The target is a MarR family transcriptional regulator from Microbacteriaceae.

Target sequence: MTDVSSDADTDARAASLARVIERIAVVTREVTARGAYPFQERGLGRASMNLLFALARRDGARVAELAHRLGITSGAVTQTVDTLRAAGLVTSEVSEGDKRGRVIRLSEDARREISGFEREYVEAVAPAFAGLSTHDVLELDRILAAVTIAEER

Starting binder sequence: SILDEAYAFIAGMDSRSPALRRLARITFDYLERRKREAEENGRDTEEIEEDAEDLLNLFFFLYIRS

This is the structural model for those sequences.
């Protein structure tokens, strides 16, 4: 036999979750920001932009890995890497003693543009959180990290 | 156009970000439909395109951090 208090607690939790979902939807618009995306002023083609973002997400990859991640041929990756190297946006490095594969990385300039974009984005959306103290923001971060999100499985 | 850029970005997203890719597709499919409807009715699309730019920047930010 269930306790009436136990049923009320279950209902209160469900009601609060519904409100949380509603508030997340409202907040989502408040965390969008106007601004230039990385590399916008360089006039790069779509293949170049996609490769740069793939490296920004996880830097240091061989051609075959990038081809798999991007869903294109290794030849297309090689051509795009050559273009980006000429533009000074990626480097190609060989590990000491391993000549079979080169690791493609963001150049220092490209990394700086990515980091600048990240910083500018946070600064642009920060006013939406001005009503929260630093401690509140850190607590919100901890609470949200406890929510399990199934990705990459 | 900004929607063309969004679809090119979605197409190039890592296969290991399927939930984010799906969310981006749903978002920009909705915006594309709203843009098409506005054009068919002779309405200005500036607000829709501004929303698309803002949302694409959000997806760039989320993607590079995922």

Every structure here is computed, and every effect on binding is a prediction drawn from the modelled interface, not a measurement.

## Trial 1: Positions 4 and 17

Is the predicted effect of the binder mutations Asp4Asn + Ser17Asn on affinity positive, negative or null? Strongly negative, compared with the reference, the best design so far and for now the starting binder.

Asp4, in the binder's first helix, only grazes target Arg46, while Ser17, in a loop, hydrogen-bonds to target Arg57. The variant cannot be placed reliably. Losing a negative charge near an arginine or lengthening the loop side chain could be responsible.

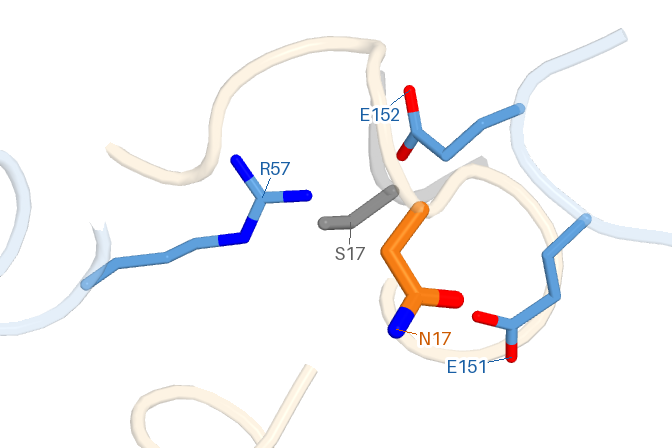
Ser17Asn laid onto the earlier pose near target Arg57, Glu151 and Glu152, with the old side chain gray, the new one orange and target residues blue. Throughout, dashed lines are the polar contacts of just the one model drawn; some don't hold up in repeat predictions, and the text doesn't count them.

## Trial 2: Positions 5 and 54

Would you expect Glu5Phe + Asp54Gly to be beneficial, detrimental or neutral? Highly beneficial, by prediction, and this variant becomes the reference.

In the first helix, Glu5's hydrogen bond to target Tyr37 gives way to a phenyl ring resting against Tyr37, Arg46 and Met49. In the third helix, Asp54 lies against target Ala33 and Arg34, which glycine merely brushes. Binder Glu50 and Asp51 gain a backbone hydrogen bond and a salt bridge, respectively, with Arg34, and binder Ile64 reaches target Ile114. Both the nonpolar ring and the freed space may help.

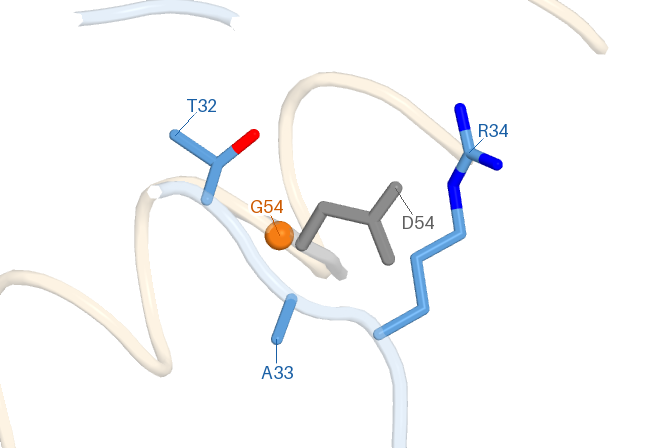
Asp54Gly beside target Thr32, Ala33 and Arg34.

## Trial 3: Positions 11 and 51

Does Ala11Gly + Asp51Phe weaken or strengthen the modelled association? It weakens it greatly, so the reference stands.

Binder position 11 makes only glancing contact either way, though glycine may loosen the first helix. Phe51 gives up aspartate's salt bridge with target Arg34 and hardly reaches target Thr32 in return. Binder Glu50 also loses its bond to Arg34, and Ala8 its backbone bond to target Asn50.

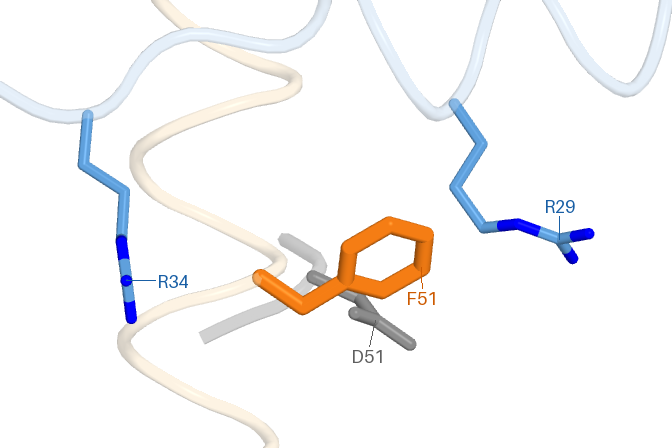
Asp51Phe with target Arg29 and Arg34.

## Trial 4: Positions 61 and 65

What happens to predicted affinity when Phe61Ser + Arg65His is introduced? It falls sharply, and the reference is kept.

Binder Phe61, in the third helix, nestles against target Phe117, Glu118, Tyr121 and Val122, whereas Arg65 only skims Glu118. No dependable complex emerges. A small, polar serine seems a poor match for this largely hydrophobic patch, though the histidine may contribute.

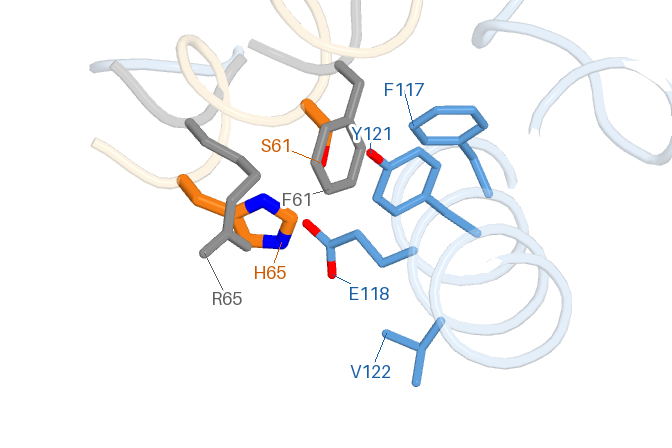
Phe61Ser + Arg65His near target Phe117, Glu118, Tyr121 and Val122.

## Trial 5: Positions 12 and 60

Will Gly12Asn + Phe60Tyr let the binder engage the target more strongly? Yes, the prediction is plainly stronger, and both mutations join the reference.

Binder Gly12 offers almost no contact, but Asn12 lies against target Ala54 and Leu70 and hydrogen-bonds to Arg69 through both side chain and backbone. Tyr60 keeps phenylalanine's contacts with target Phe53 and Phe117, exchanges Tyr37 for Pro38, Met49 and Asn50, and hydrogen-bonds to Asn50. Binder Phe5 moves from target Tyr37 and Met49 toward Ala47 and Asn50, and Ile2 meets target Arg46. Each mutation adds polar bonding, so either could explain the gain.

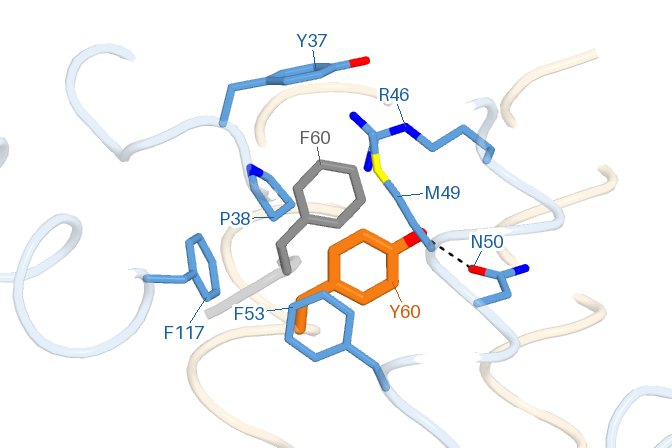
Phe60Tyr among target Pro38, Met49, Asn50, Phe53 and Phe117.

## Trial 6: Positions 5 and 63

Is the computed effect of Phe5Met + Tyr63Ala positive, negative or null? Markedly negative, leaving the reference unchanged.

Binder Phe5 sits against target Arg46 and Ala47, with a backbone hydrogen bond to Asn50; Met5 leans on Tyr37 instead. Tyr63 lies along target Arg57 and makes a backbone bond to it, while alanine scarcely reaches it. The binder shifts, and Ile2 loses target Arg46. Flat rings may suit these arginines better than the replacements do.

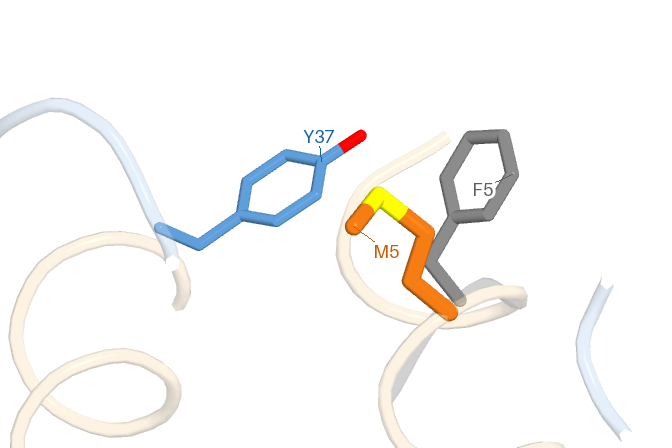
Phe5Met near target Tyr37, with the old binder laid onto the new pose.

## Trial 7: Positions 14 and 53

Which label do you expect for Asp14Glu + Glu53Gln: beneficial, detrimental or neutral? Severely detrimental in the model, so neither is kept.

The binder's loop residue Asp14 forms salt bridges with target Arg57 and Arg58. Binder Glu53 pairs with target Arg46 and hydrogen-bonds to Tyr37. The variant has no trustworthy placement. Although both swaps look mild, one lengthens an acid's reach and the other removes a charge, and either might upset these pairings.

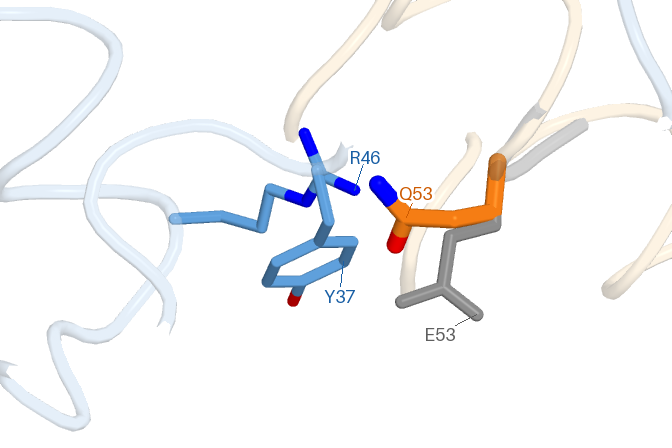
Glu53Gln laid onto the earlier pose beside target Tyr37 and Arg46.

## Trial 8: Positions 8 and 56

Is Ala8Val + Leu56Phe predicted to weaken or strengthen the association? To weaken it substantially, and the reference stays.

Binder Ala8 lightly touches target Asn50, Arg69 and Leu70, and Leu56 rests on target Arg46. With both enlarged, the model finds no convincing fit. Crowding is possible, and valine's branched side chain is also less suited to a helix than alanine's.

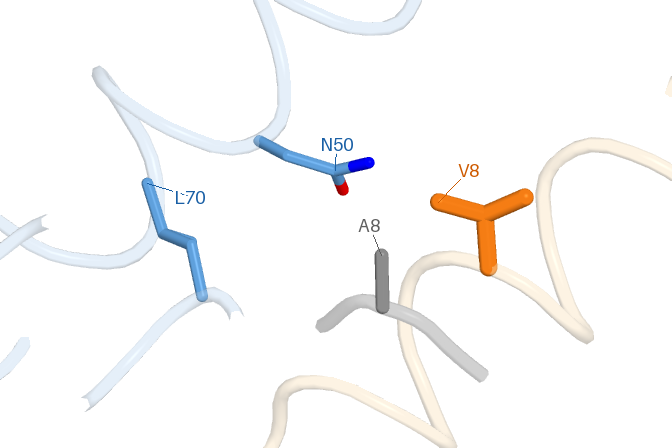
Ala8Val near target Asn50 and Leu70.

## Trial 9: Positions 60 and 61

How does modelled affinity respond to Tyr60Met + Phe61Tyr? It drops steeply, and the pair is discarded.

Binder Met60 still meets target Phe53 and Phe117 and picks up Tyr37, but loses Pro38, Met49 and the hydrogen bond to Asn50. Tyr61 keeps the same neighbors as Phe61. The binder changes position, and its Phe5 lets go of target Ala47 and Asn50. The contacts point toward position 60, though the added hydroxyl at 61 may also cost something.

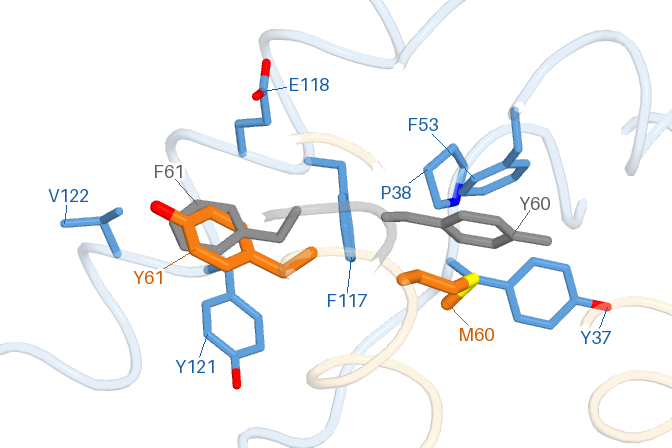
Tyr60Met + Phe61Tyr with target Tyr37, Phe53, Phe117 and Tyr121.

## Trial 10: Positions 64 and 66

Will Ile64Tyr + Ser66Gln give stronger predicted engagement? No, far weaker, so the reference holds.

Binder Ile64 fits among target Phe53, Ile114, Phe117 and Glu118, and the terminal Ser66 hydrogen-bonds to target Arg57. The variant's position is uncertain. Tyrosine may fit isoleucine's hydrophobic niche poorly, and glutamine may overshoot serine's short bond.

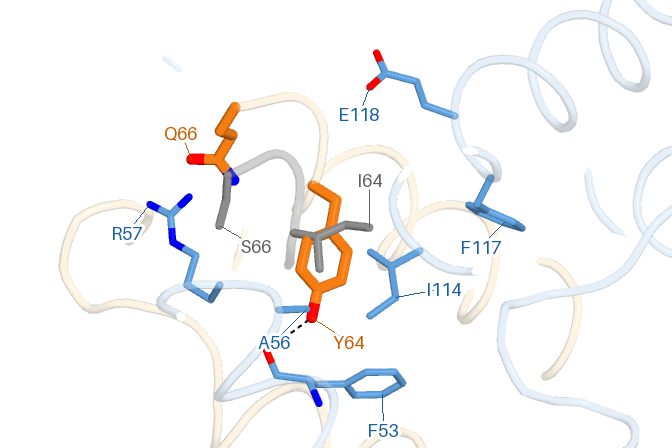
Ile64Tyr + Ser66Gln near target Phe53, Arg57, Ile114 and Phe117.

## Trial 11: Positions 60 and 64

Does Tyr60Trp + Ile64Pro have a positive, negative or null effect on computed affinity? A large negative one, and it is set aside.

Binder Tyr60 and Ile64 share the target's Phe53 and Phe117, and replacing both leaves no credible pose. Tryptophan is bulkier than tyrosine and lacks its hydroxyl. Proline cannot donate a backbone hydrogen bond and may distort the end of the third helix.

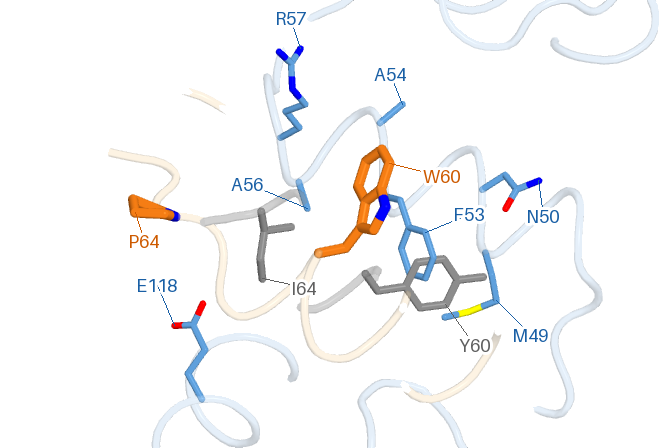
Tyr60Trp + Ile64Pro near target Met49, Asn50, Phe53 and Glu118.

## Trial 12: Positions 63 and 66

Is Tyr63Leu + Ser66Asp predicted to be beneficial, detrimental or neutral? Very detrimental, so the reference remains.

Binder Tyr63 and Ser66 both hold target Arg57. An aspartate might seem a natural partner for it, yet the model cannot settle on a complex. As in trial 6, losing the ring at 63 may matter, but the contacts do not resolve the cause.

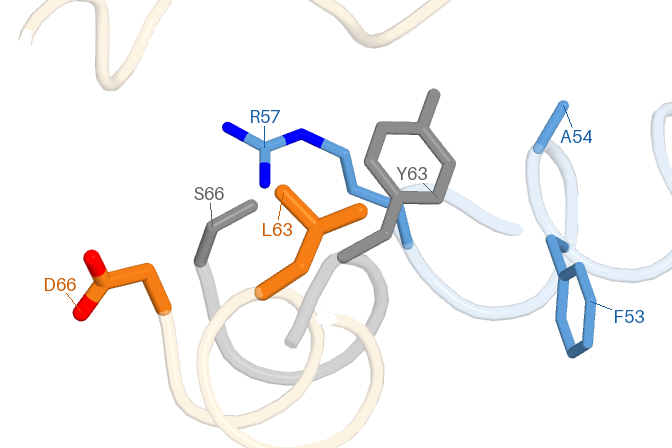
Tyr63Leu + Ser66Asp beside target Phe53, Ala54 and Arg57.

## Trial 13: Positions 9 and 57

Does Phe9Asn + Asn57Val loosen or tighten the modelled association? It loosens it considerably and is not retained.

Binder Phe9 covers target Asn50 and Phe53. Binder Asn57 lies against the target's loop residues Tyr37 and Pro38 and hydrogen-bonds to Arg46. No reliable arrangement is found, perhaps because one mutation removes an aromatic contact and the other a hydrogen-bonding amide.

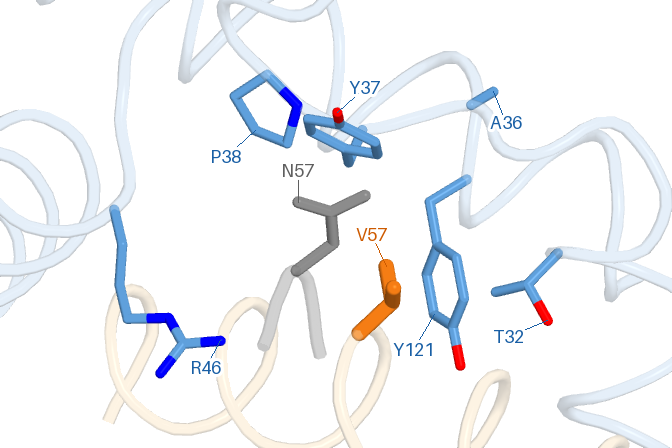
Asn57Val near target Tyr37, Pro38 and Arg46.

## Trial 14: Positions 5 and 57

What becomes of predicted affinity with Phe5Asn + Asn57Tyr? It falls a long way, and the reference is unchanged.

Binder Phe5 and Asn57 both contact target Arg46, and this variant cannot be docked with confidence. Asparagine offers less surface than the ring at 5, while tyrosine may be too long to reproduce the amide's bond at 57.

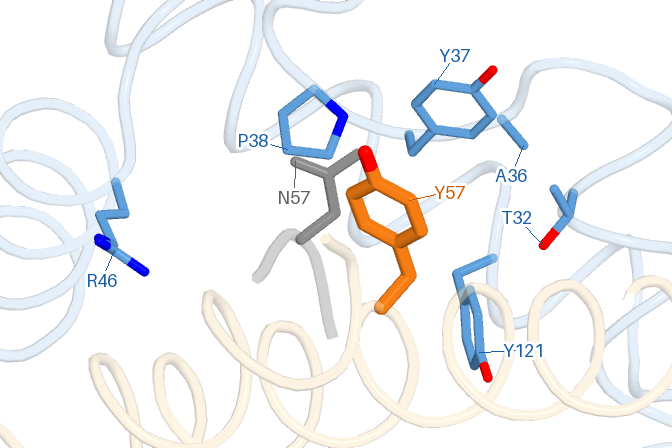
Asn57Tyr near target Tyr37, Pro38, Arg46 and Tyr121.

## Trial 15: Positions 5 and 57 again

Will Phe5Glu + Asn57Ala make the modelled binder hold on more strongly? No, much less strongly, so it is dropped.

Despite its opposite charge, binder Glu5 only grazes target Arg46. Ala57 touches target Gly35 but loses Tyr37, Pro38 and the bond to Arg46. The pose moves, and binder Phe9 leaves target Asn50 and Phe53. With trials 13 and 14, this suggests that 57 favors a compact polar side chain.

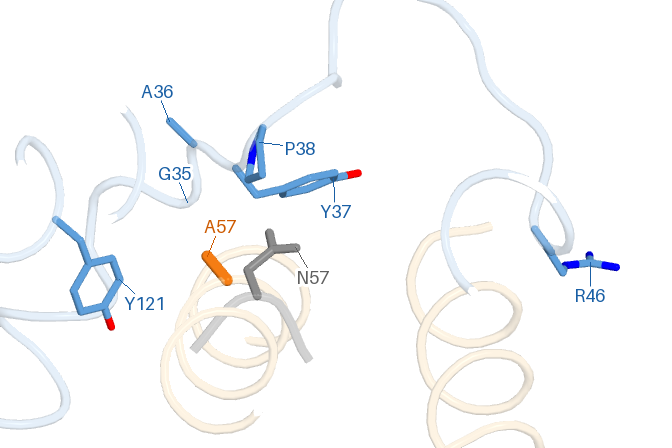
Asn57Ala near target Gly35, Tyr37, Pro38 and Arg46.

## Trial 16: Positions 12 and 14

Is the expected effect of Asn12His + Asp14Asn positive, negative or null? Heavily negative in the prediction, and the reference stays.

Binder Asn12 bonds to target Arg69, and Asp14 pairs with target Arg57 and Arg58. The variant lacks a well-defined pose. Histidine may not reproduce the amide's geometry, and neutral asparagine at 14 cannot form salt bridges.

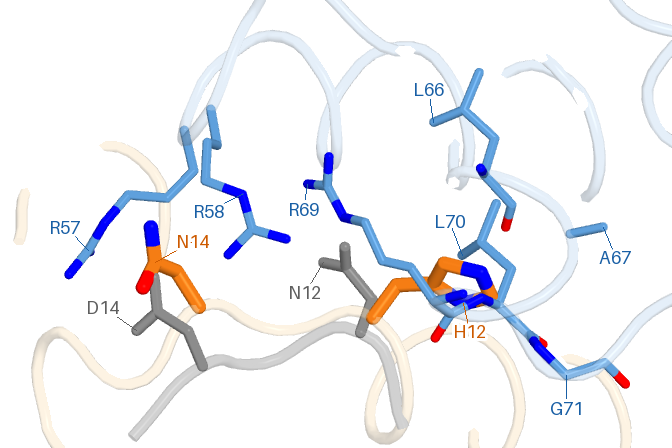
Asn12His + Asp14Asn laid onto the earlier pose near target Arg57, Arg58, Arg69 and Leu70.

## Trial 17: Positions 14 and 61

Would the model call Asp14Trp + Phe61Arg beneficial, detrimental or neutral? Strongly detrimental, so neither mutation carries forward.

Binder Trp14 removes the acid facing target Arg57 and Arg58, while Arg61 brings a charge to the patch around target Phe117, Tyr121 and Val122. No secure placement results, plausibly because both sites lose their matching chemistry.

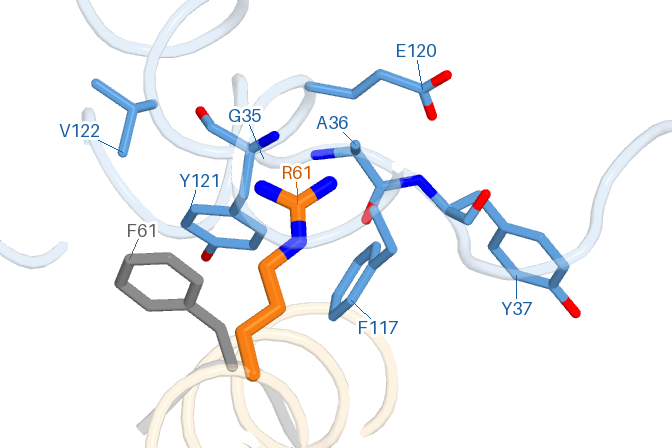
Phe61Arg laid onto the earlier pose near target Phe117, Tyr121 and Val122.

## Trial 18: Positions 5 and 8

Does Phe5His + Ala8Tyr weaken or strengthen predicted binding? It weakens it greatly, and the reference stands.

Binder His5 keeps target Arg46 but loses Ala47 and the bond to Asn50. Tyr8 now touches those residues, yet binder Ile2 loses target Arg46, and Phe9 loses Asn50 and Phe53. The new bulk may displace the first helix, so added contact at one position need not improve the whole.

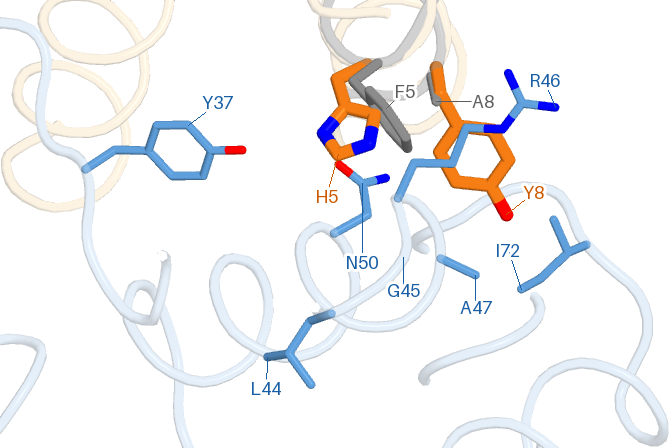
Phe5His + Ala8Tyr near target Arg46, Ala47 and Asn50, with the old binder laid onto the new pose.

## What the predictions favor

The best design is the trial 5 variant, carrying Glu5Phe + Gly12Asn + Asp54Gly + Phe60Tyr. Its interface is confidently modelled, and it is predicted to bind far better than the starting binder.

Final binder sequence: SILDFAYAFIANMDSRSPALRRLARITFDYLERRKREAEENGRDTEEIEEDAEGLLNLFYFLYIRS

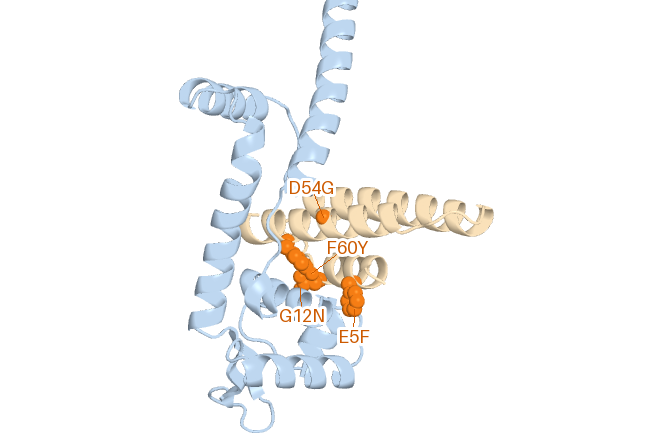
The final complex, with the target pale blue, the binder pale orange and side chains that differ from the start as orange spheres.

Because mutations come in pairs, each position's preference is an inference. The predictions favor a hydrophobic face on the binder's third helix, with Tyr60, Phe61 and Ile64 covering target Phe53, Ile114, Phe117, Tyr121 and Val122, and Tyr60 also bonding to Asn50. In the binder's first helix, they favor phenylalanines at 5 and 9, along target Arg46, Ala47, Asn50 and Phe53, with a small residue at 8.

The target's arginines appear to want closely matched partners from the binder: Asn12 for Arg69, Glu53 and Asn57 for Arg46, and Asp14, Tyr63 and Ser66 for Arg57. Glycine at binder position 54 is favored in combination with Phe5.

The predictions argue against removing interface rings, neutralizing acids that face arginines, adding bulk at binder positions 8, 56 or 64, and putting polar side chains at 61 or proline in the third helix. Even a conservative swap deserves caution wherever a side chain already makes a salt bridge or hydrogen bond.